The target is a bacterial four helix bundle protein.

Target sequence: MDESSHSPQRIQDRAFEFACRIVKLHEHLCKKGETARRLGNQLLNSGTSIGANLEEAHAGQSRADFIAKCSIALKEARETHFWLRLLAATNQVSADQLKPLTQEAHEIVAILTTIVRKSKGNTEV

Starting nanobody (VHH), numbered sequentially along the chain: QLQLVESGGGLVQAGGSMRLSCAASRNLNDYFVGWHRQAPGKQRELVAKILMGFIYYADSVKGRFTISRDNTKNTVYLQMNSLKVEDTAVYYCAAQAFFGADYYWGQGTQVTVSS

Predicted complex (target, then binder):
Amino acid sequence: MDESSHSPQRIQDRAFEFACRIVKLHEHLCKKGETARRLGNQLLNSGTSIGANLEEAHAGQSRADFIAKCSIALKEARETHFWLRLLAATNQVSADQLKPLTQEAHEIVAILTTIVRKSKGNTEV
Amino acid sequence: QLQLVESGGGLVQAGGSMRLSCAASRNLNDYFVGWHRQAPGKQRELVAKILMGFIYYADSVKGRFTISRDNTKNTVYLQMNSLKVEDTAVYYCAAQAFFGADYYWGQGTQVTVSS
Repeated sequence: MDESSHSPQRIQDRAFEFACRIVKLHEHLCKKGETARRLGNQLLNSGTSIGANLEEAHAGQSRADFIAKCSIALKEARETHFWLRLLAATNQVSADQLKPLTQEAHEIVAILTTIVRKSKGNTEV
Repeated sequence: QLQLVESGGGLVQAGGSMRLSCAASRNLNDYFVGWHRQAPGKQRELVAKILMGFIYYADSVKGRFTISRDNTKNTVYLQMNSLKVEDTAVYYCAAQAFFGADYYWGQGTQVTVSS
């Protein structure tokens, strides 16, 4: 049984779940010291913005608006992936503890990269 | 260690209803909890889960299944209505830590839907 059980879950639902996990990790980081708290604040900001931007994308008014919001979400996902790797590399949280979240961030980056690429490349009307 | 024990499975006719229960050995406040199922010859799939008050359902069960929890009993429920033959599977309760690697599974309970 794996932690990433195969599911046809929509990306916005995955991003919301991810945001919930980021909030809990942030609470943990706030207890560890000033460096962890400061990095945790950056992580919280970028990590919760992924889902927030995807919510806007699905409420969007046009294809261009959808692409723009998904592109912002992708930027936030890449930043989040960086913060998670930095937290592990500086041993603010053990790499083993962070592995599931770091892997999910990597997968969200991959999914959003594909969505943005396909949306831009699908120019035939 | 967190232990999860499912109960309530069995045989039911298509169109019928059934409620599964998952008793936890301690409170589940620091976990998101859910139900998965595995039909014969298939990979285990997520059915429903609770994420701190937000509830997710797989498209195949949306509108027919309801997940809920009773914190006073450390128990998670899955109410399954309008059952179909394709809902036949072993149903597993799962608890996953919000972060970290902790992931717990029950032993499973068989649900068989006959036509």

All structures and binding effects described here are computational predictions, with no experimental measurement behind them.

## Design 1: Leu51Arg

With Leu51Arg in CDR2, the nanobody is predicted to bind more weakly than the starting sequence. Leucine rests against the target's Glu17, so arginine might seem a natural partner, yet the variant cannot be placed reliably on the target and offers no contacts to interpret. The start remains the parent sequence, the best so far and the basis for the next replacement.

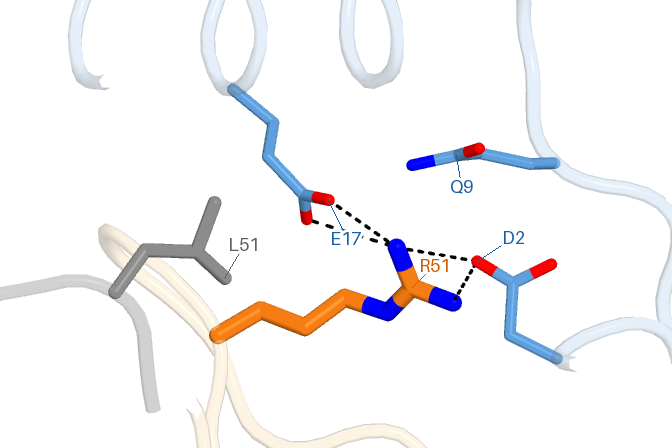
Leu51Arg near target Gln9 and Glu17, with the old side chain in gray, the new one in orange and target residues in blue. Dashes in these pictures mark polar contacts in a single prediction; a bond that most other predictions lack is treated as absent in the text.

## Design 2: Tyr56Gly

Tyr56Gly, also in CDR2, leaves predicted binding about the same. Removing the ring gives up its contact with target Gln9, and the nanobody shifts position. That contact may contribute little, or the shift may compensate for it. The parent sequence keeps tyrosine.

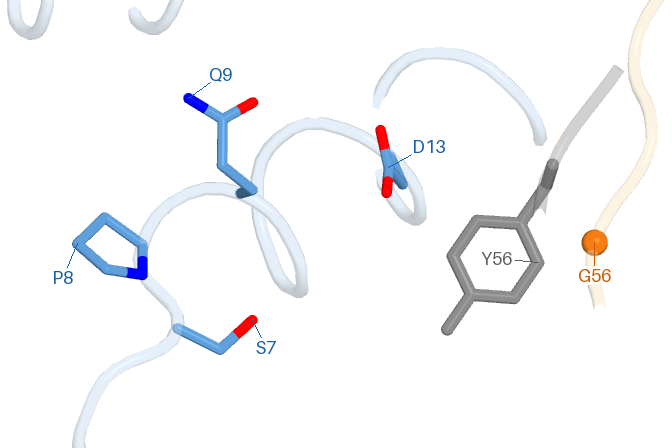
Tyr56Gly beside target Ser7, Pro8, Gln9 and Asp13.

## Design 3: Phe54Pro

The predicted effect of Phe54Pro is negative. Phenylalanine lies against target Phe16, whereas the proline variant has no dependable bound arrangement. Proline removes an aromatic surface and restricts the CDR2 backbone, and either could explain the loss. Phe54 stays.

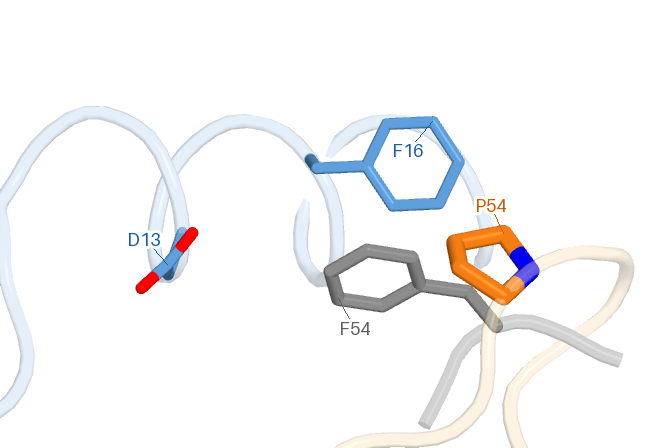
Phe54Pro with target Asp13 and Phe16.

## Design 4: Leu51Tyr and Phe98Tyr

Combining Leu51Tyr and Phe98Tyr gives a design predicted to bind far more tightly, and it becomes the parent sequence. Tyr51 keeps leucine's contact with target Glu17, adds a hydrogen bond to it and reaches target Phe16. In CDR3, Tyr98 preserves the backbone hydrogen bond to target Arg21 and the contact with Lys24, and now also packs against Arg21.

Elsewhere, binder Gln43 meets target His6, and binder Lys49 hydrogen bonds to target Gln9. Tyrosine's broad ring and polar tip plausibly suit this partly charged helix, though neither replacement can be credited alone.

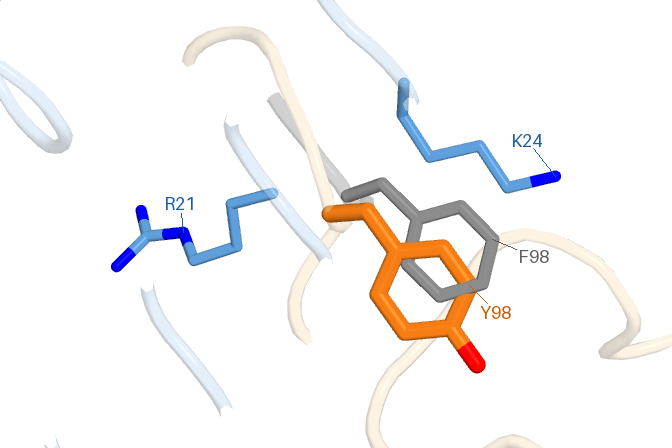
Phe98Tyr alongside target Arg21 and Lys24.

## Design 5: Tyr56Phe and Gln96Lys

Tyr56Phe with Gln96Lys is predicted to bind more weakly than the parent sequence, and the pair is dropped. Phe56 touches target Gln9 as tyrosine does. In CDR3, Gln96 only grazes target Arg21, but lysine puts a positive charge near that positive side chain. Binder Tyr51 gains contact with target Cys20, while binder Lys49 loses its hydrogen bond to Gln9. Repulsion is a plausible cause, although this design does not separate the replacements.

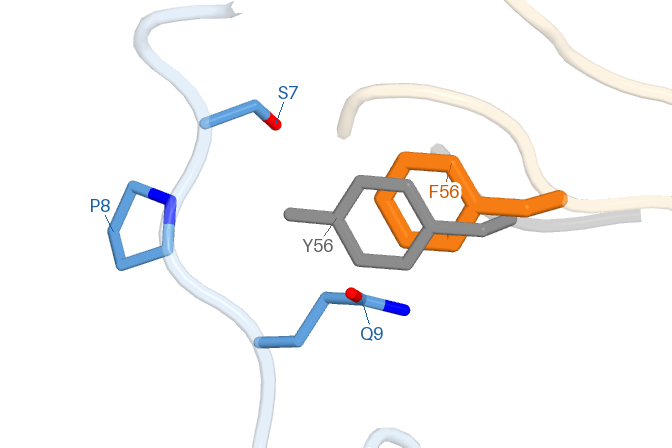
Tyr56Phe next to target Ser7, Pro8 and Gln9.

## Design 6: Tyr51Lys and Tyr56Val

Together, Tyr51Lys and Tyr56Val have a strongly negative predicted effect. Lys51 forms a salt bridge with target Glu17 but loses the contact with Phe16, and Val56 no longer holds target Gln9.

The nanobody shifts, bringing its Asp30 into a salt bridge with target Lys24 and its Phe99 against target Gln97. However, binder Lys49 loses its bonds to Glu17 and Gln9, and binder Gln43 leaves target His6. The new lysine may merely take over an existing charge pairing at the cost of packing. Neither replacement is kept.

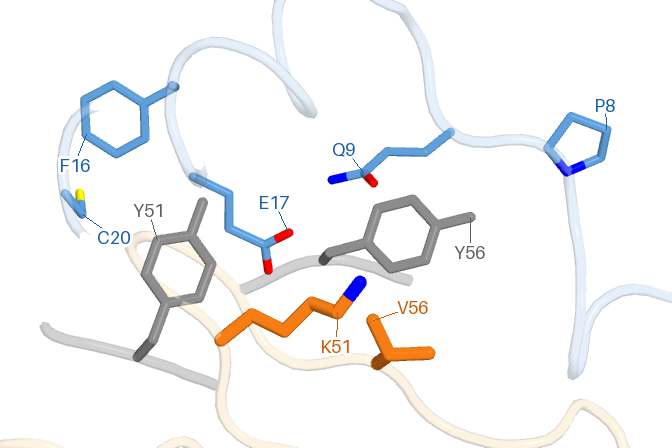
Tyr51Lys and Tyr56Val with target Gln9, Phe16, Glu17 and Cys20.

## Design 7: Phe32Met, Tyr51Ile and Ala101Pro

The design carrying Phe32Met, Tyr51Ile and Ala101Pro is predicted to bind more tightly, so all three enter the parent sequence. In CDR1, Met32 covers target Glu17 and Arg21 as phenylalanine does. Ile51 gives up target Phe16 and the hydrogen bond to Glu17, settling against Glu17 and Cys20. In CDR3, Pro101 rests on target Gln97, where alanine only brushes Asp96, Gln97 and Pro100.

Binder His36 also gains packing with target Ser5, while binder Lys49 loses its hydrogen bond to target Gln9. A closer nonpolar fit and a stiffer CDR3 could both help, but their shares are unknown.

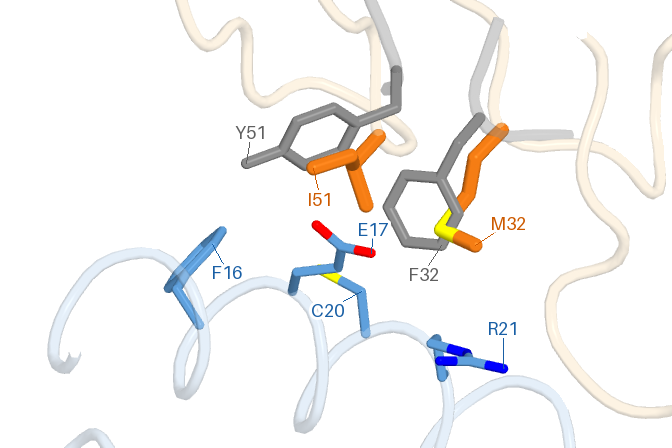
Tyr51Ile and Phe32Met facing target Phe16, Glu17, Cys20 and Arg21.

## Design 8: Gly100Val

Gly100Val makes predicted binding weaker. Glycine's backbone hydrogen bonds to the backbone of target Gln97, while valine only packs against that residue. Binder His36 also loses its packing with target Ser5. A branched side chain probably keeps the backbones from meeting, and glycine is retained.

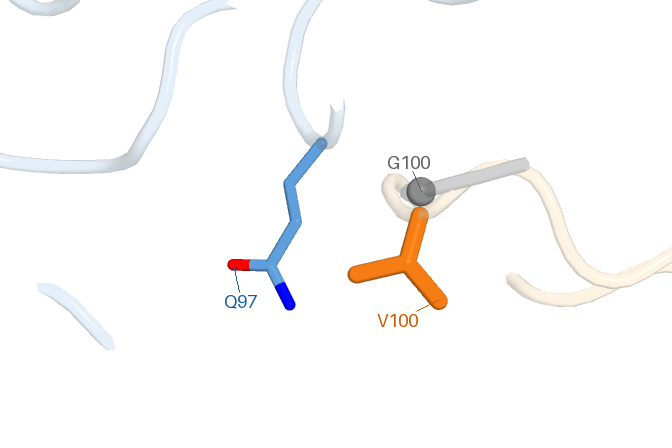
Gly100Val beside target Gln97.

## Design 9: Gln96Tyr

For Gln96Tyr, the predicted effect is negative. Glutamine lightly touches target Glu17 and Arg21, and the larger tyrosine finds no lasting partner. In the binder's framework, His36 loses its hydrogen bond and packing with target Ser5, and Gln43 parts from target His6. The ring may therefore disturb the fit indirectly. The parent sequence is unchanged.

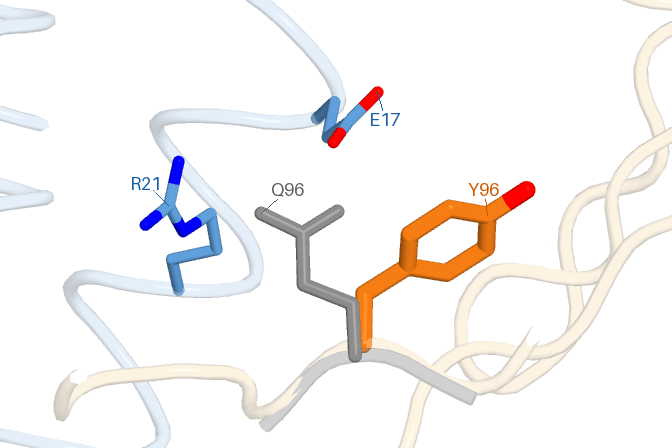
Gln96Tyr near target Glu17 and Arg21.

## Design 10: Ala97Leu and Tyr103Ile

With Ala97Leu and Tyr103Ile in CDR3, the nanobody is predicted to bind far more weakly, and both are set aside. Leu97 loses alanine's faint contact with target Arg21, and neither residue at binder position 103 engages the target consistently here. Binder His36 loses packing with target Ser5, but these small changes do not explain so large a drop.

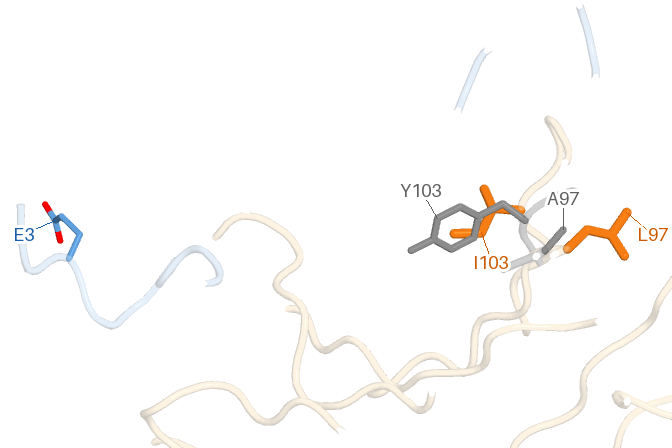
Tyr103Ile and Ala97Leu, shown with target Glu3.

## Design 11: Asn29Thr, Phe99Asp and Pro101Leu

Asn29Thr, Phe99Asp and Pro101Leu together have a large negative predicted effect. In the parent sequence, Asn29 skims target Lys24, Phe99 nestles among target Lys24, Leu25, His28 and Leu101, and Pro101 meets target Gln97. The variant has no reliable placement. Putting a charge into Phe99's largely nonpolar site is a likely problem, though the other replacements may contribute. None is carried forward.

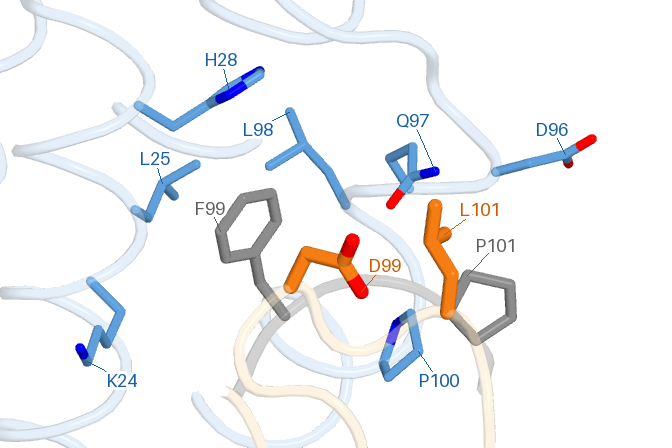
Phe99Asp and Pro101Leu overlaid on the parent's pose, with target Lys24, Leu25, His28 and Gln97.

## Design 12: Met32Asp

The Met32Asp design is predicted to bind much more weakly. Neutral methionine lies across the target's oppositely charged Glu17 and Arg21. Aspartate forms a salt bridge with Arg21 but also brings its negative charge close to Glu17.

Although binder Gln96 and Ala97 gain hydrogen bonds to Arg21, binder Gln43 and Leu46 lose contacts with the target's His6 and Ser7 segment. Repulsion and lost packing appear to outweigh the new bonds, and Met32 stays.

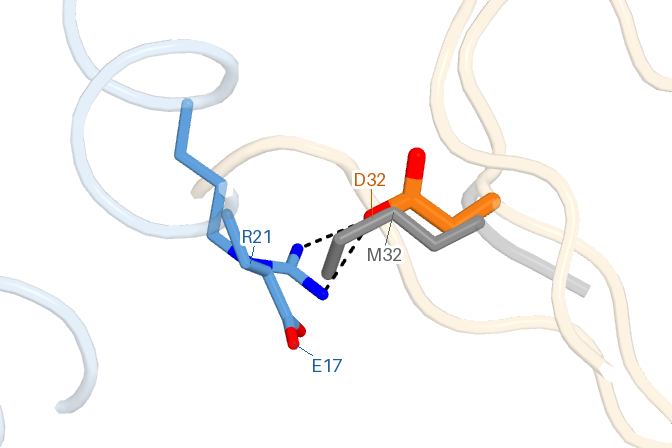
Met32Asp with target Glu17 and Arg21.

## Design 13: Tyr56Pro and Ala97Thr

The predicted effect of Tyr56Pro with Ala97Thr is roughly neutral. Pro56 trades target Gln9 for Asp13, which binder Phe54 now touches too. Thr97, like alanine, hardly reaches target Arg21. Binder His36 and Arg44 lose hydrogen bonds to target Ser5, so gains and losses may cancel. The parent sequence stands.

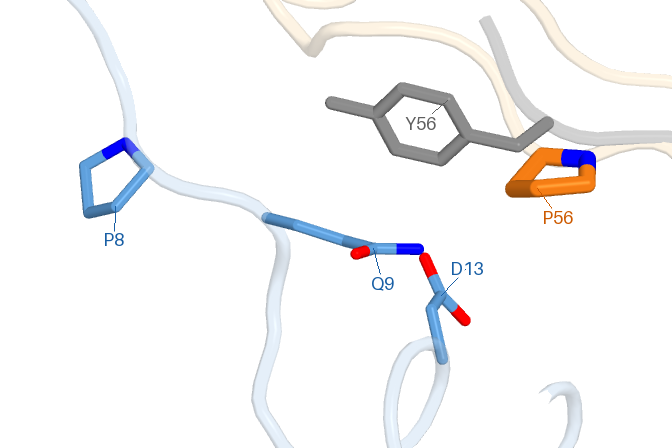
Tyr56Pro near target Pro8, Gln9 and Asp13.

## Design 14: Tyr98Asp

Tyr98Asp sharply weakens predicted binding and is not kept. Aspartate retains the backbone hydrogen bond to target Arg21 and adds a salt bridge to its contact with Lys24, but the ring's packing against Arg21 disappears. Binder Asp30 also pairs with Lys24 and binder Ile51 reaches Arg21, while binder Leu46 loses its backbone bond to target His6. These long, positive target side chains seem better served by an aromatic surface at position 98 than by an opposite charge.

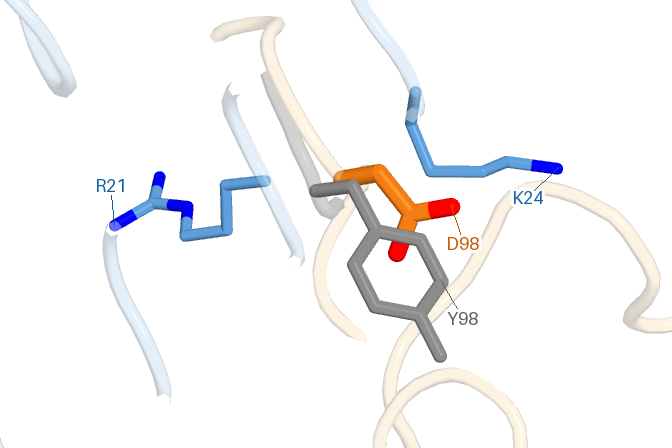
Tyr98Asp beside target Arg21 and Lys24.

## Design 15: Gly100Ile

With Gly100Ile, the design is predicted to bind far more weakly. Like valine, isoleucine exchanges the backbone hydrogen bond to target Gln97 for packing. A new contact between binder Pro101 and target Pro100 does not make up for it. Both results suggest there is little room for a branched side chain, and Gly100 remains.

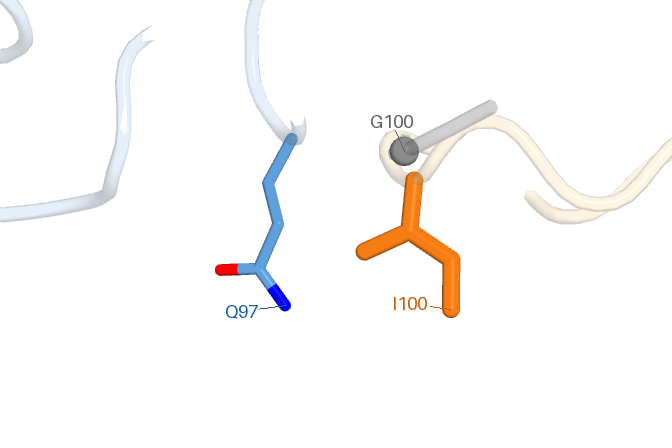
Gly100Ile next to target Gln97.

## Design 16: Ile51Val, Met52Phe and Phe99Pro

The combination of Ile51Val, Met52Phe and Phe99Pro has a strongly negative predicted effect and is discarded. In the parent sequence, Ile51 and Met52 cover target Glu17, Cys20 and Lys24 between them, while Phe99 occupies the patch around target Leu25. No trustworthy complex emerges for the variant. As in design 11, losing the Phe99 ring is a reasonable suspect, but it is not tested alone.

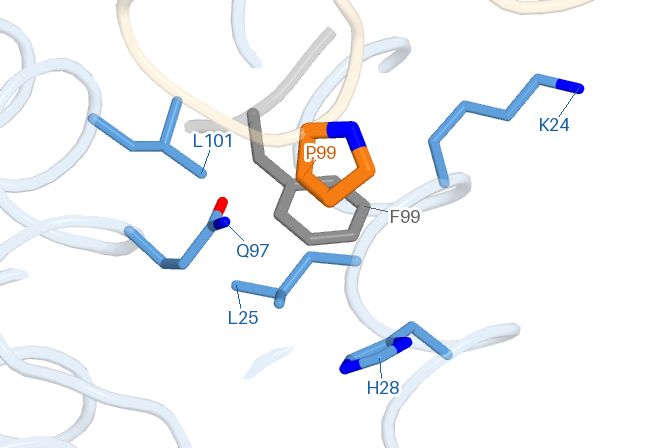
Phe99Pro superimposed on the parent's pose, with target Lys24, Leu25, His28 and Leu101.

## Design 17: Tyr56Phe

On its own, Tyr56Phe has a positive predicted effect and is kept. Tyrosine contacts only target Gln9, whereas phenylalanine also reaches Pro8 and Asp13, although binder His36 loses packing with target Ser5. Dropping the hydroxyl may let the ring sit closer. This points toward Gln96Lys as the liability in design 5, with the caution that the parent sequence differs.

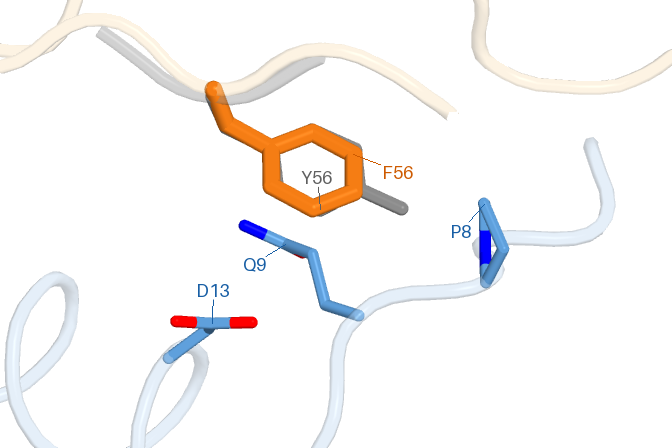
Tyr56Phe with target Pro8, Gln9 and Asp13.

## What the predictions favor

Design 17 ranks best overall and is predicted to bind far more tightly than the start. It differs by Phe32Met, Leu51Ile, Tyr56Phe, Phe98Tyr and Ala101Pro.

Final sequence: QLQLVESGGGLVQAGGSMRLSCAASRNLNDYMVGWHRQAPGKQRELVAKIIMGFIFYADSVKGRFTISRDNTKNTVYLQMNSLKVEDTAVYYCAAQAYFGPDYYWGQGTQVTVSS

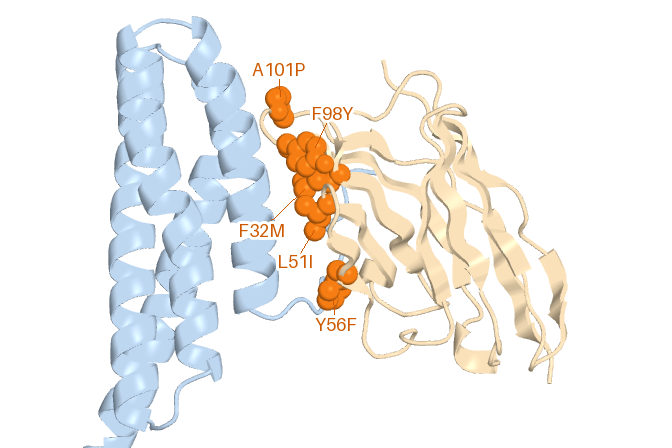
The final complex, with the target in pale blue, the binder in pale orange and side chains that differ from the start as orange spheres.

Along the target helix from Phe16 to His28, the predictions favor uncharged side chains that pack well. On the binder, that means methionine at 32 and 52, isoleucine or tyrosine at 51, and aromatic rings at 54, 98 and 99, with Lys49 supplying a salt bridge to target Glu17. Several of these preferences rest on combined replacements.

At target Gln97, the favored arrangement is binder Gly100 for its backbone hydrogen bond, with Pro101 alongside. Binder position 56 is tolerant, with phenylalanine preferred. The framework contributes too: His36, Gln43, Arg44 and Leu46 hold the target's Ser5 to Gln9 loop, while Tyr92 and Trp105 meet target Met1.

The predictions argue against new charges at binder positions 32, 51 and 98, and probably 96 and 99. They also disfavor branched residues at 100, tyrosine at 96 and proline at 54. On this charged surface, trading packing for a new salt bridge repeatedly comes with weaker predicted binding.